Reshaping an antibody interface against Fis

A methionine sits one residue from the end of Fis, the DNA-binding protein of Buchnera aphidicola subsp. Schizaphis graminum, offering a greasy foothold in a largely polar site. Here an antibody Fv against that site is modified one or two substitutions at a time. Every structure and binding effect described is a computed prediction, not a measurement.

The target sequence is MSEESMDTGFLVINTKDKQDKTVKKPLRILIKKSLENYFLHLDKSQCVSNLYQLVLSELEQPLLDIIMQHTRGNQTRAASIMGINRSTLRKKLKRYGMN

The starting Fv is VH: QVQLVQSGAEVKKPGASVKVSCKASGYTSTDVYMHWVRQAPGQGLEWMGYIYIGDGDTKYAQNFQDRVTMTRDTSISTAYMELSRLRSDDTAVYYCARNSENSTPGIGMHYWGQGTTVTVSS VL: DIVMSQSPSSLSASVGDRVTITCKSSQSNSYGLFSSKRLAWYQQKPGKSPKLLIYWVDLRASGVPDRFSGSGSGTDFTLTISSLQPEDFATYYCQQGSYTSTFGQGTKLEIK

Modelled complex:
């Protein structure tokens, strides 16, 4: 059994298979699959811009949602858990309408 | 302890503007949100918007967006709400209310001013 | 916009009764689970400013007696007074705090 498969970073629980078994994949794999699918379905005339912010917002919104719930809206505790300063947290919350 | 003291009652004619002040005293911080809430006679509470005291950033309720301006002067710990183009149905008690320190504005309004009666009549 | 609907609009009760007031949100403009937890209850007596009772759905504000409790999830929320006291006759408002803020229309609680 490969030791490398046990150290795969942030794991997520996928939906159950037909036999009702949980399958776990690294989050980075699901993000990669989603991006591959995004590029496959682009309109050929469409110019892709701001992709970094598009992808980052998909991660930040659920992260902020969960952390703010955990701290019951306490910005000081939320910023500490995220490892960012409070002004940065307020800016992110405002960006997503969560202020 | 935090206290919010509002300016006195106002009588205005339709078409005028009113500016209500709300002075915070006690142990105050600029990392707070000041809300404005009004209540027409015999009616319920109506949220008008808030201002973040730290940087002056505002959010207004949609039906007030084009008539309300909220400001603050941190040097005197005072917030202001100005409502323009007054109509008779703007007759109400106007409250300032503040969240607790360090919290987002939508958690709850822990401190309330005494209210300012604004009467708009011909 | 999110509309908050309270039920009942008024009720009469006696000292010692258990009272339940409900509040429903329309769910338009929900911004995730954090936003749905931003629900508060206020008490207001005639001629007085509102007073925060409950925030974060079910947390009592400082100094609020433990006979007041909040519950609920999703779009349905409840304020319960387990044993009504003479000082509890007032009007009660719910408030949601996601994106913008909205109050329910109020519930007037009168002595029977």
């Amino acid at each position: 059994m490969s030791e490398e498969s046990m150290d795969t970073g942030f794991l997520v629980i996928n939906t159950k298979d037909k036999q009702d078994k949980t399958v776990k994949k690294p989050l980075r794999i699901l993000i990669k699959k989603s991006l591959e699918n995004y590029f496959l379905h682009l309109d050929k005339s469409q110019c892709v811009s701001n992709l970094y912010q598009l992808v980052l917002s998909e991660l930040e919104q659920p992260l902020l949602d969960i952390i703010m719930q955990h701290t019951r809206g306490n910005q000081t505790r939320a910023a500490s858990i995220m490892g960012i300063n409070r002004s940065t947290l307020r800016k992110k919350l405002k960006r997503y309408g969560m202020n | 302890q935090v206290q919010l003291v509002q300016s006195g009652a106002e009588v205005k004619k339709p078409g005028a503007s009113v500016k209500v002040s709300c002075k915070a005293s006690g142990y105050t911080s600029t990392d707070v949100y000041m809300h404005w809430v009004r209540q027409a006679p015999g009616q319920g509470l109506e949220w008008m918007g808030y201002i973040y005291i730290g940087d002056g950033d505002t959010k207004y309720a949609q039906n007030f967006q084009d008539r309300v301006t909220m400001t603050r002067d941190t040097s005197i710990s005072t917030a202001y709400m100005e409502l323009s183009r007054l109509r008779s149905d703007d007759t109400a008690v106007y409250y300032c209310a503040r969240n607790s320190e360090n919290s987002t504005p939508g958690i709850g309004m822990h401190y309330w001013g005494q209210g300012t009666t604004v009467t708009v009549s011909s | 916009d999110i509309v908050m609907s309270q039920s009942p609009s008024s009720l009469s009760a006696s000292v010692g009764d258990r009272v339940t007031i409900t509040c429903k949100s329309s769910q338009s403009n929900s911004y995730g689970l954090f936003s749905s937890k931003r629900l508060a209850w206020y008490q207001q007596k005639p001629g007085k400013s509102p007073k925060l009772l409950i925030y974060w759905v079910d947390l009592r504000a400082s100094g609020v007696p433990d006979r007041f409790s909040g519950s609920g999830s999703g779009t349905d929320f409840t304020l319960t007074i387990s044993s009504l006291q003479p000082e509890d006759f007032a009007t009660y408002y719910c408030q949601q705090g996601s994106y913008t803020s909205t109050f329910g229309q109020g519930t007037k609680l009168e002595i029977k």

Numbering runs sequentially along each chain, without an antibody scheme. Antibody residues are marked heavy or light, and unmarked residues belong to Fis. At the start, CDR-L1 lies against D65, M68 and that methionine, M98. CDR-H3 follows the backbone from G73 to T76, while the other heavy loops reach R86, R90, K94 and the terminal N99. Each variant is built from the current lead, initially this design.

How should heavy N102→T/light W56→T compare with the start? Heavy N102 pairs its backbone with Q75 and hydrogen bonds to T76 and R86, while light W56 in CDR-L2 rests on Q69 and R72. Predicted binding is severely impaired. The complex has no reliable arrangement, so contacts cannot explain why, though losing the broad tryptophan ring may contribute.

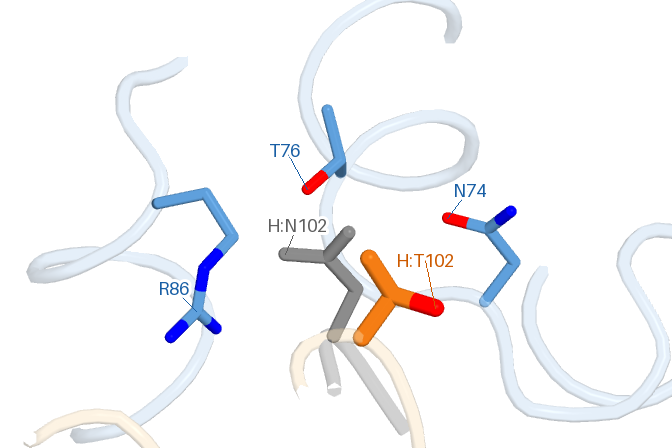
Heavy N102→T beside target N74, T76 and R86, with the old side chain gray, the new one orange and target residues blue. Each close-up shows one of several predicted models, with close polar atoms joined by dashes; the text follows the consensus of the predictions, so the two can differ.

Does heavy N102→Y/light Y99→H increase binding, decrease it or leave it unchanged? It replaces the same asparagine and a CDR-L3 tyrosine that grazes G97. Computed binding decreases sharply. The Fv again cannot be placed with confidence. A tyrosine may crowd CDR-H3, but either substitution could be responsible.

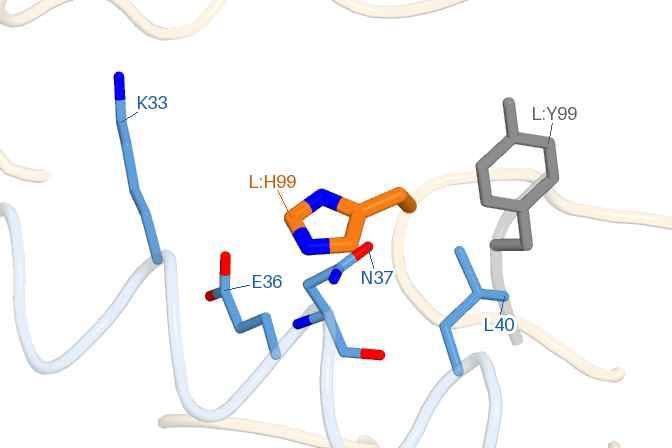
Light Y99→H, with the old binder overlaid on the new pose, near target K33, E36, N37 and L40.

Is binding preserved with light R38→K? This CDR-L1 arginine hydrogen bonds to the backbone of M98 and N99. Yes, predicted binding is essentially preserved, and the current lead stands. Lysine makes the same bonds, suggesting that either long, positive donor suits the end of the Fis chain.

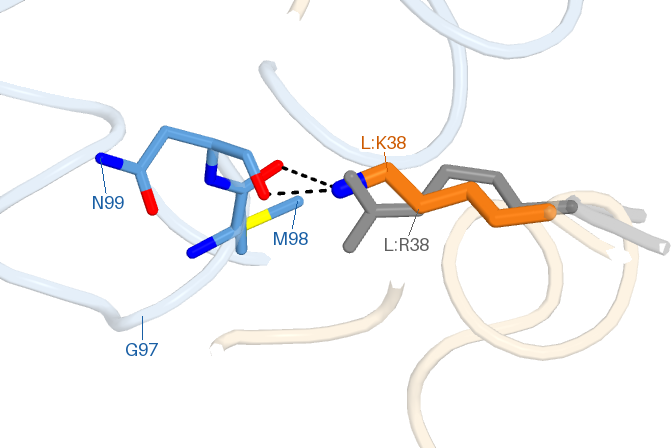
Light R38→K beside target G97, M98 and N99.

What should we expect from light G32→F/F34→Y? In CDR-L1, the glycine only skims D65, while the phenylalanine bonds to D65 through its backbone and nestles against D65, M68, G73 and M98. Binding is predicted to improve, and this becomes the current lead. Light F32 now covers Q61 and D65, and light Y34 keeps most of the old packing while adding a hydrogen bond to the M98 backbone. The extra buried surface, the new bond or both could account for the gain.

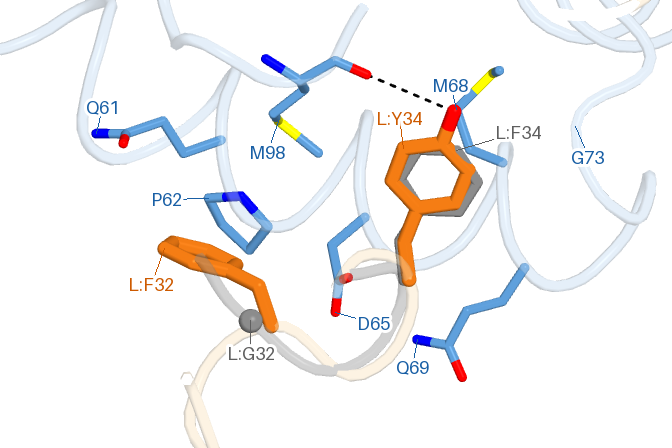
Light G32→F/F34→Y among target Q61, P62, D65, M68, Q69, G73 and M98.

Which way does heavy Y52→S/light F32→K move binding? Heavy Y52 in CDR-H2 leans on R90, and light F32 on Q61 and D65. Modelled binding is about unchanged, so neither substitution is kept. The lysine makes only glancing contact, but R90 gains hydrogen bonds from heavy S52 and heavy Y33 and a salt bridge from heavy D31. These polar contacts may offset the lost packing.

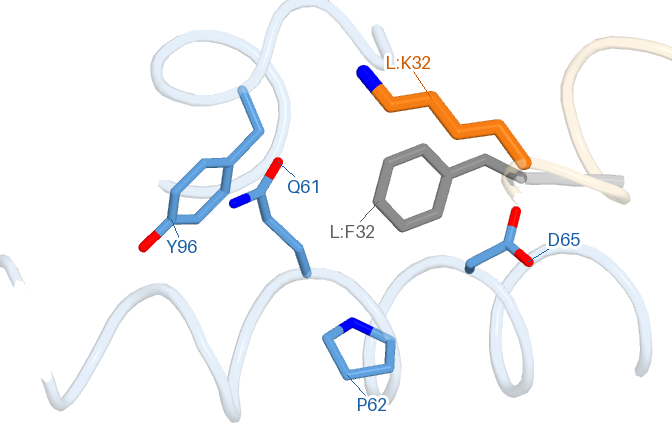
Light F32→K near target Q61, P62, D65 and Y96.

Does binding hold with heavy N102→L/light F32→R? The asparagine bonds to Q75, T76 and R86, and the ring covers Q61 and D65. No, it is predicted to fall. The arginine finds hydrogen bonds to Q61 and the Y96 backbone, but leucine keeps only the Q75 backbone pairing, and its neighbors heavy S103 and heavy T104 lose their backbone bonds. A disturbed CDR-H3 is a plausible cause.

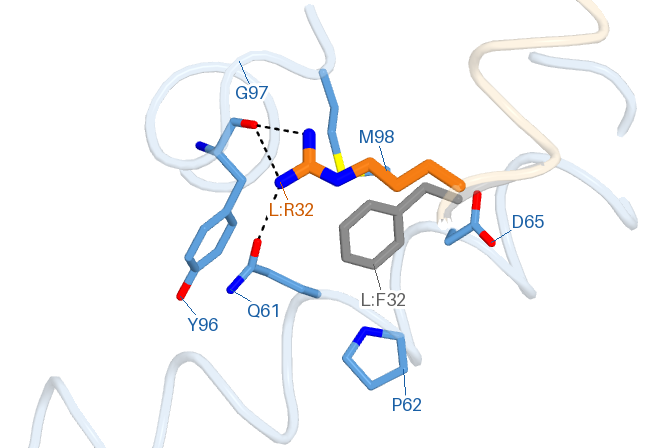
Light F32→R with target Q61, P62, D65, Y96, G97 and M98.

How does light F32→L/L33→Y compare with the current lead? Light F32 lies on Q61 and D65, while light L33 touches Q69 and bonds to D65 through its backbone. Predicted binding is impaired. The backbone bond survives, but the new leucine packs only against D65 and the tyrosine misses Q69. The pair seems to fit this helix less snugly.

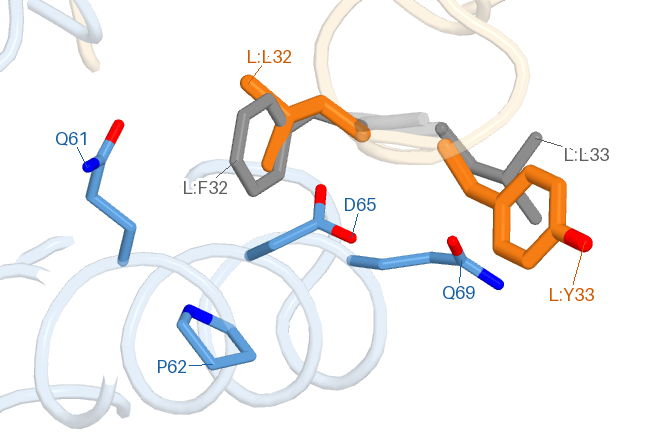
Light F32→L/L33→Y beside target Q61, P62, D65 and Q69.

Does light Y34→T raise binding, lower it or leave it alone? The tyrosine sits against D65, M68 and M98 and bonds to the M98 backbone. Expected binding drops steeply, leaving no trustworthy pose. Because this substitution comes alone, the loss belongs to this position. Phenylalanine and tyrosine both fit here, so threonine is probably too short to replace a ring against the methionines.

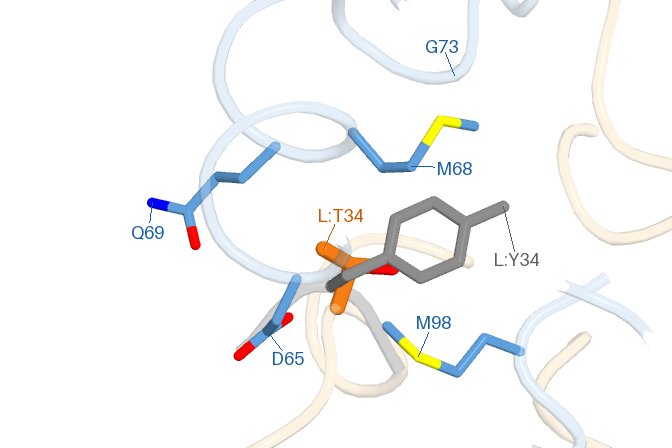
Light Y34→T with target D65, M68, Q69, G73 and M98.

Is binding preserved with light L33→K? The leucine contacts Q69, and its backbone bonds to D65. It is preserved and improved in the prediction, so the lysine joins the current lead. The backbone bond remains, and heavy T104 and light W56 settle against G73. A positive charge near acidic D65 may help, but no salt bridge appears, and the contacts do not clearly explain the gain.

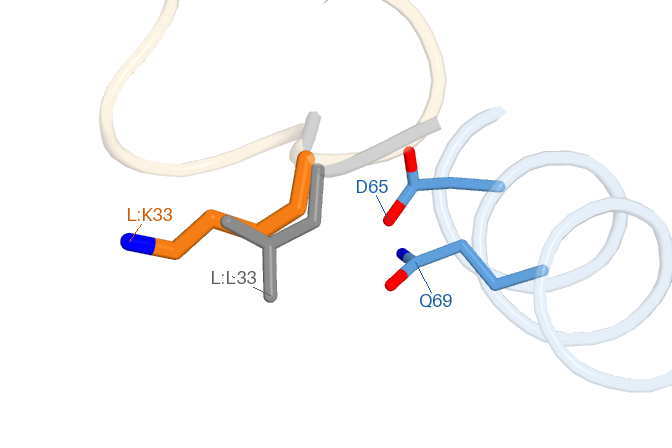
Light L33→K beside target D65 and Q69.

What is the outlook for heavy D31→K/S103→E? The CDR-H1 aspartate forms a salt bridge with R86, and the CDR-H3 serine's backbone bonds to Q75. Computed binding is comparable, and the current lead stays. The lysine rests against R86, while the glutamate only brushes the target. Tolerance of this charge reversal suggests that the salt bridge is dispensable, perhaps because heavy Y52 picks up a bond to R86.

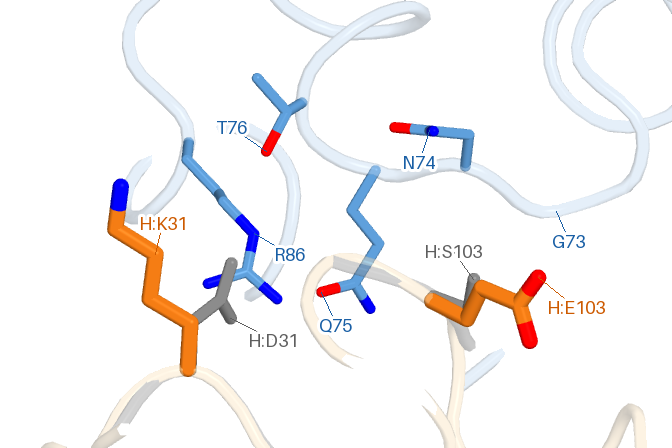
Heavy D31→K/S103→E near target G73, N74, Q75, T76 and R86.

Is binding increased, decreased or unchanged by heavy S103→L/light S35→N? The heavy serine has its backbone bond to Q75, while the light one, in CDR-L1, has no lasting contact. Predicted binding increases, and both substitutions enter the current lead. Leucine packs against N74, asparagine bonds to the G97 backbone, and light F32 extends its contact to Y96 and M98. Both longer side chains seem to reach surface that serine could not, though their contributions cannot be separated.

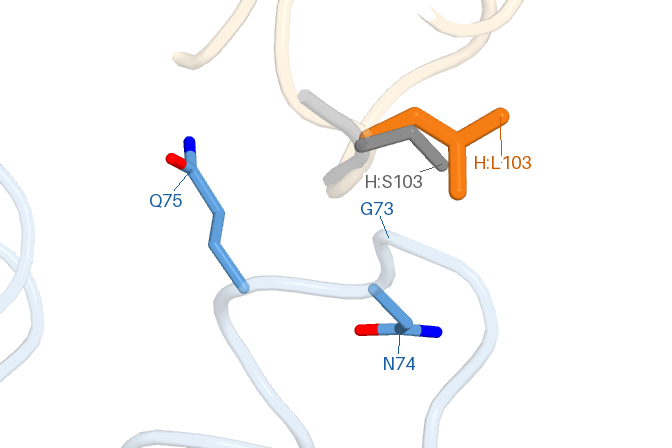
Heavy S103→L beside target G73, N74 and Q75.

Is binding maintained with heavy N102→L/light F32→H? The asparagine holds Q75 and T76, and the phenylalanine now spans Q61, D65, Y96 and M98. No, modelled binding is reduced. Histidine bonds to Q61 but loses Y96, and the leucine's backbone bonds to N74 in place of Q75. CDR-H2 also loses a bond to N99 and its salt bridge with K94, hinting that the heavy chain has shifted.

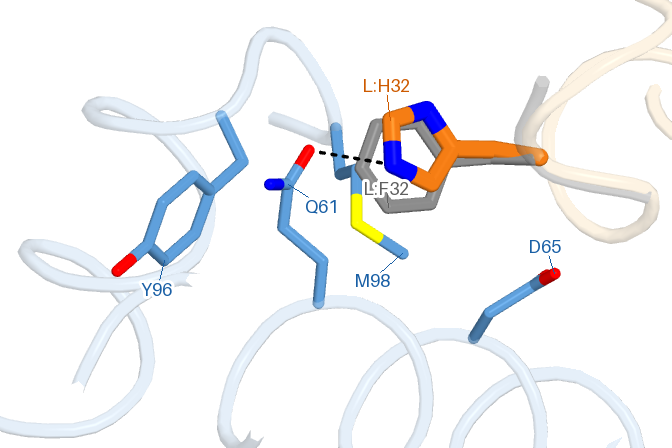
Light F32→H with target Q61, D65, Y96 and M98.

How should heavy N102→G fare on its own? It removes the side chain from a residue that bonds to Q75 and T76. Predicted binding is comparable, so the current lead is retained. Glycine pairs its backbone with both Q75 and T76, suggesting that the main chain is what matters here. Threonine, tyrosine and leucine may hinder that pairing, although each came with a second substitution.

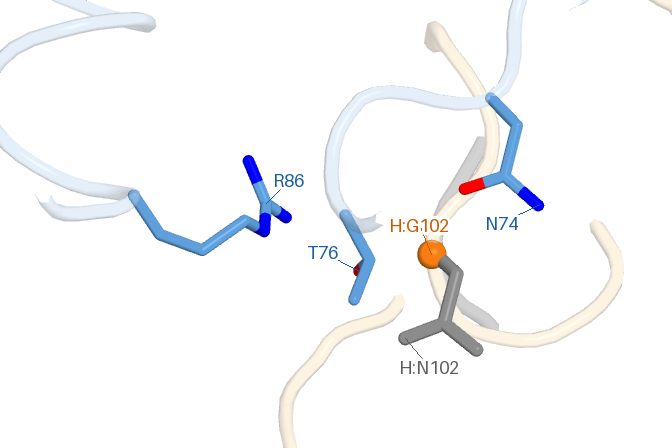
Heavy N102→G beside target N74, T76 and R86.

Does heavy N102→G/light L59→I shift binding up, down or not at all? Alongside the asparagine at Q75 and T76, it changes a CDR-L2 leucine lying against R72. Expected binding is about unchanged, and the variant is set aside. Glycine repeats its backbone pairing and isoleucine still meets R72, so either aliphatic shape appears adequate there.

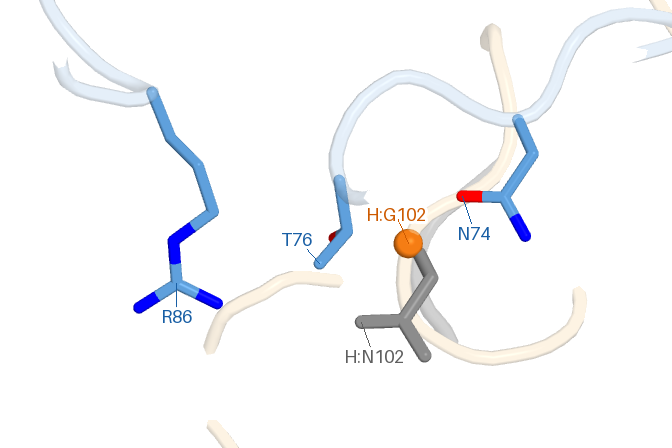
Heavy N102→G in the paired variant, with target N74, T76 and R86.

Is binding preserved with heavy K59→N/I107→S? The CDR-H2 lysine hydrogen bonds to N99, and the CDR-H3 isoleucine covers G73. Yes, it is essentially preserved in the model, and the current lead stays. Both shorter replacements scarcely reach Fis, which suggests that the original contacts contribute little or are made up for elsewhere.

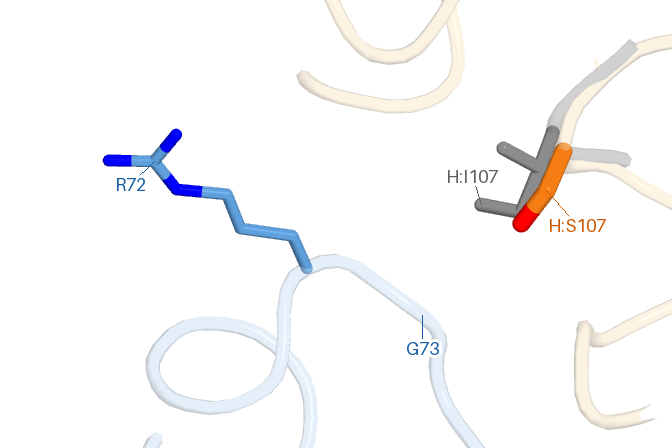
Heavy I107→S near target R72 and G73.

How does heavy K59→H/L103→H measure up? The lysine bonds to N99 and the leucine rests on N74. Predicted binding is comparable, and neither substitution is carried forward. Heavy H59 hardly meets N99, while heavy H103 lies against G73 and N74 and bonds to Q75 through its backbone. Histidine apparently can stand in for the leucine's packing.

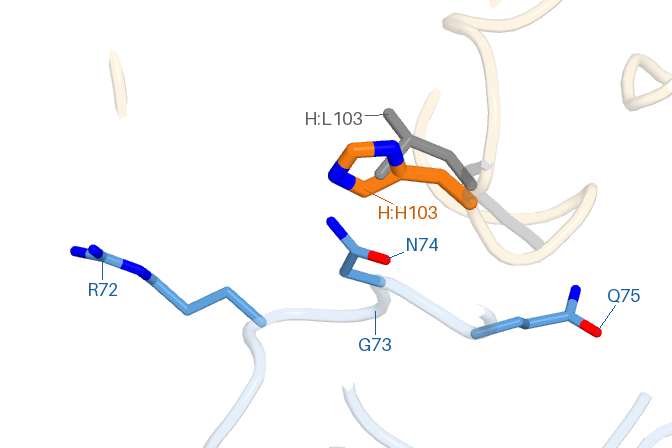
Heavy L103→H beside target R72, G73, N74 and Q75.

The best design overall carries heavy S103→L and light G32→F/L33→K/F34→Y/S35→N. It is predicted to bind far better than the start, with moderate confidence in the modelled interface.

Its sequence is VH: QVQLVQSGAEVKKPGASVKVSCKASGYTSTDVYMHWVRQAPGQGLEWMGYIYIGDGDTKYAQNFQDRVTMTRDTSISTAYMELSRLRSDDTAVYYCARNSENLTPGIGMHYWGQGTTVTVSS VL: DIVMSQSPSSLSASVGDRVTITCKSSQSNSYFKYNSKRLAWYQQKPGKSPKLLIYWVDLRASGVPDRFSGSGSGTDFTLTISSLQPEDFATYYCQQGSYTSTFGQGTKLEIK

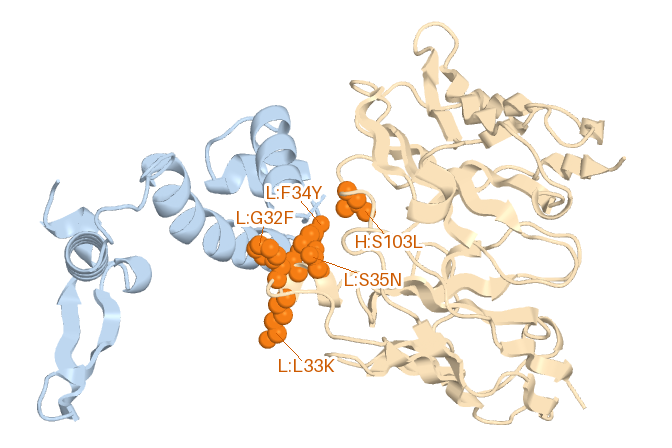
The whole final complex, with Fis pale blue, the Fv pale orange and side chains that differ from the start as orange spheres.

What does Fis want from a binder? The predictions favor a CDR-L1 that fills the surface between the D65 helix and the end of the chain. The clearest preferences are an aromatic ring at light 34, against M68 and M98, and lysine over leucine at light 33. Phenylalanine at light 32 and asparagine at light 35 are also favored, though each arrived with a partner. Light 38 can be arginine or lysine, donating hydrogen bonds to the terminal backbone.

On the heavy chain, the predictions favor backbone pairing from heavy 102 and heavy 104 to Q75 and G73, with asparagine or glycine at heavy 102 and leucine or histidine at heavy 103 to cover N74. Heavy 31, 59 and 107 look permissive. They argue most directly against shrinking light 34 to threonine. On the evidence of paired substitutions, they also discourage bulky or branched residues at heavy 102, giving up light W56, and combining leucine at light 32 with tyrosine at light 33.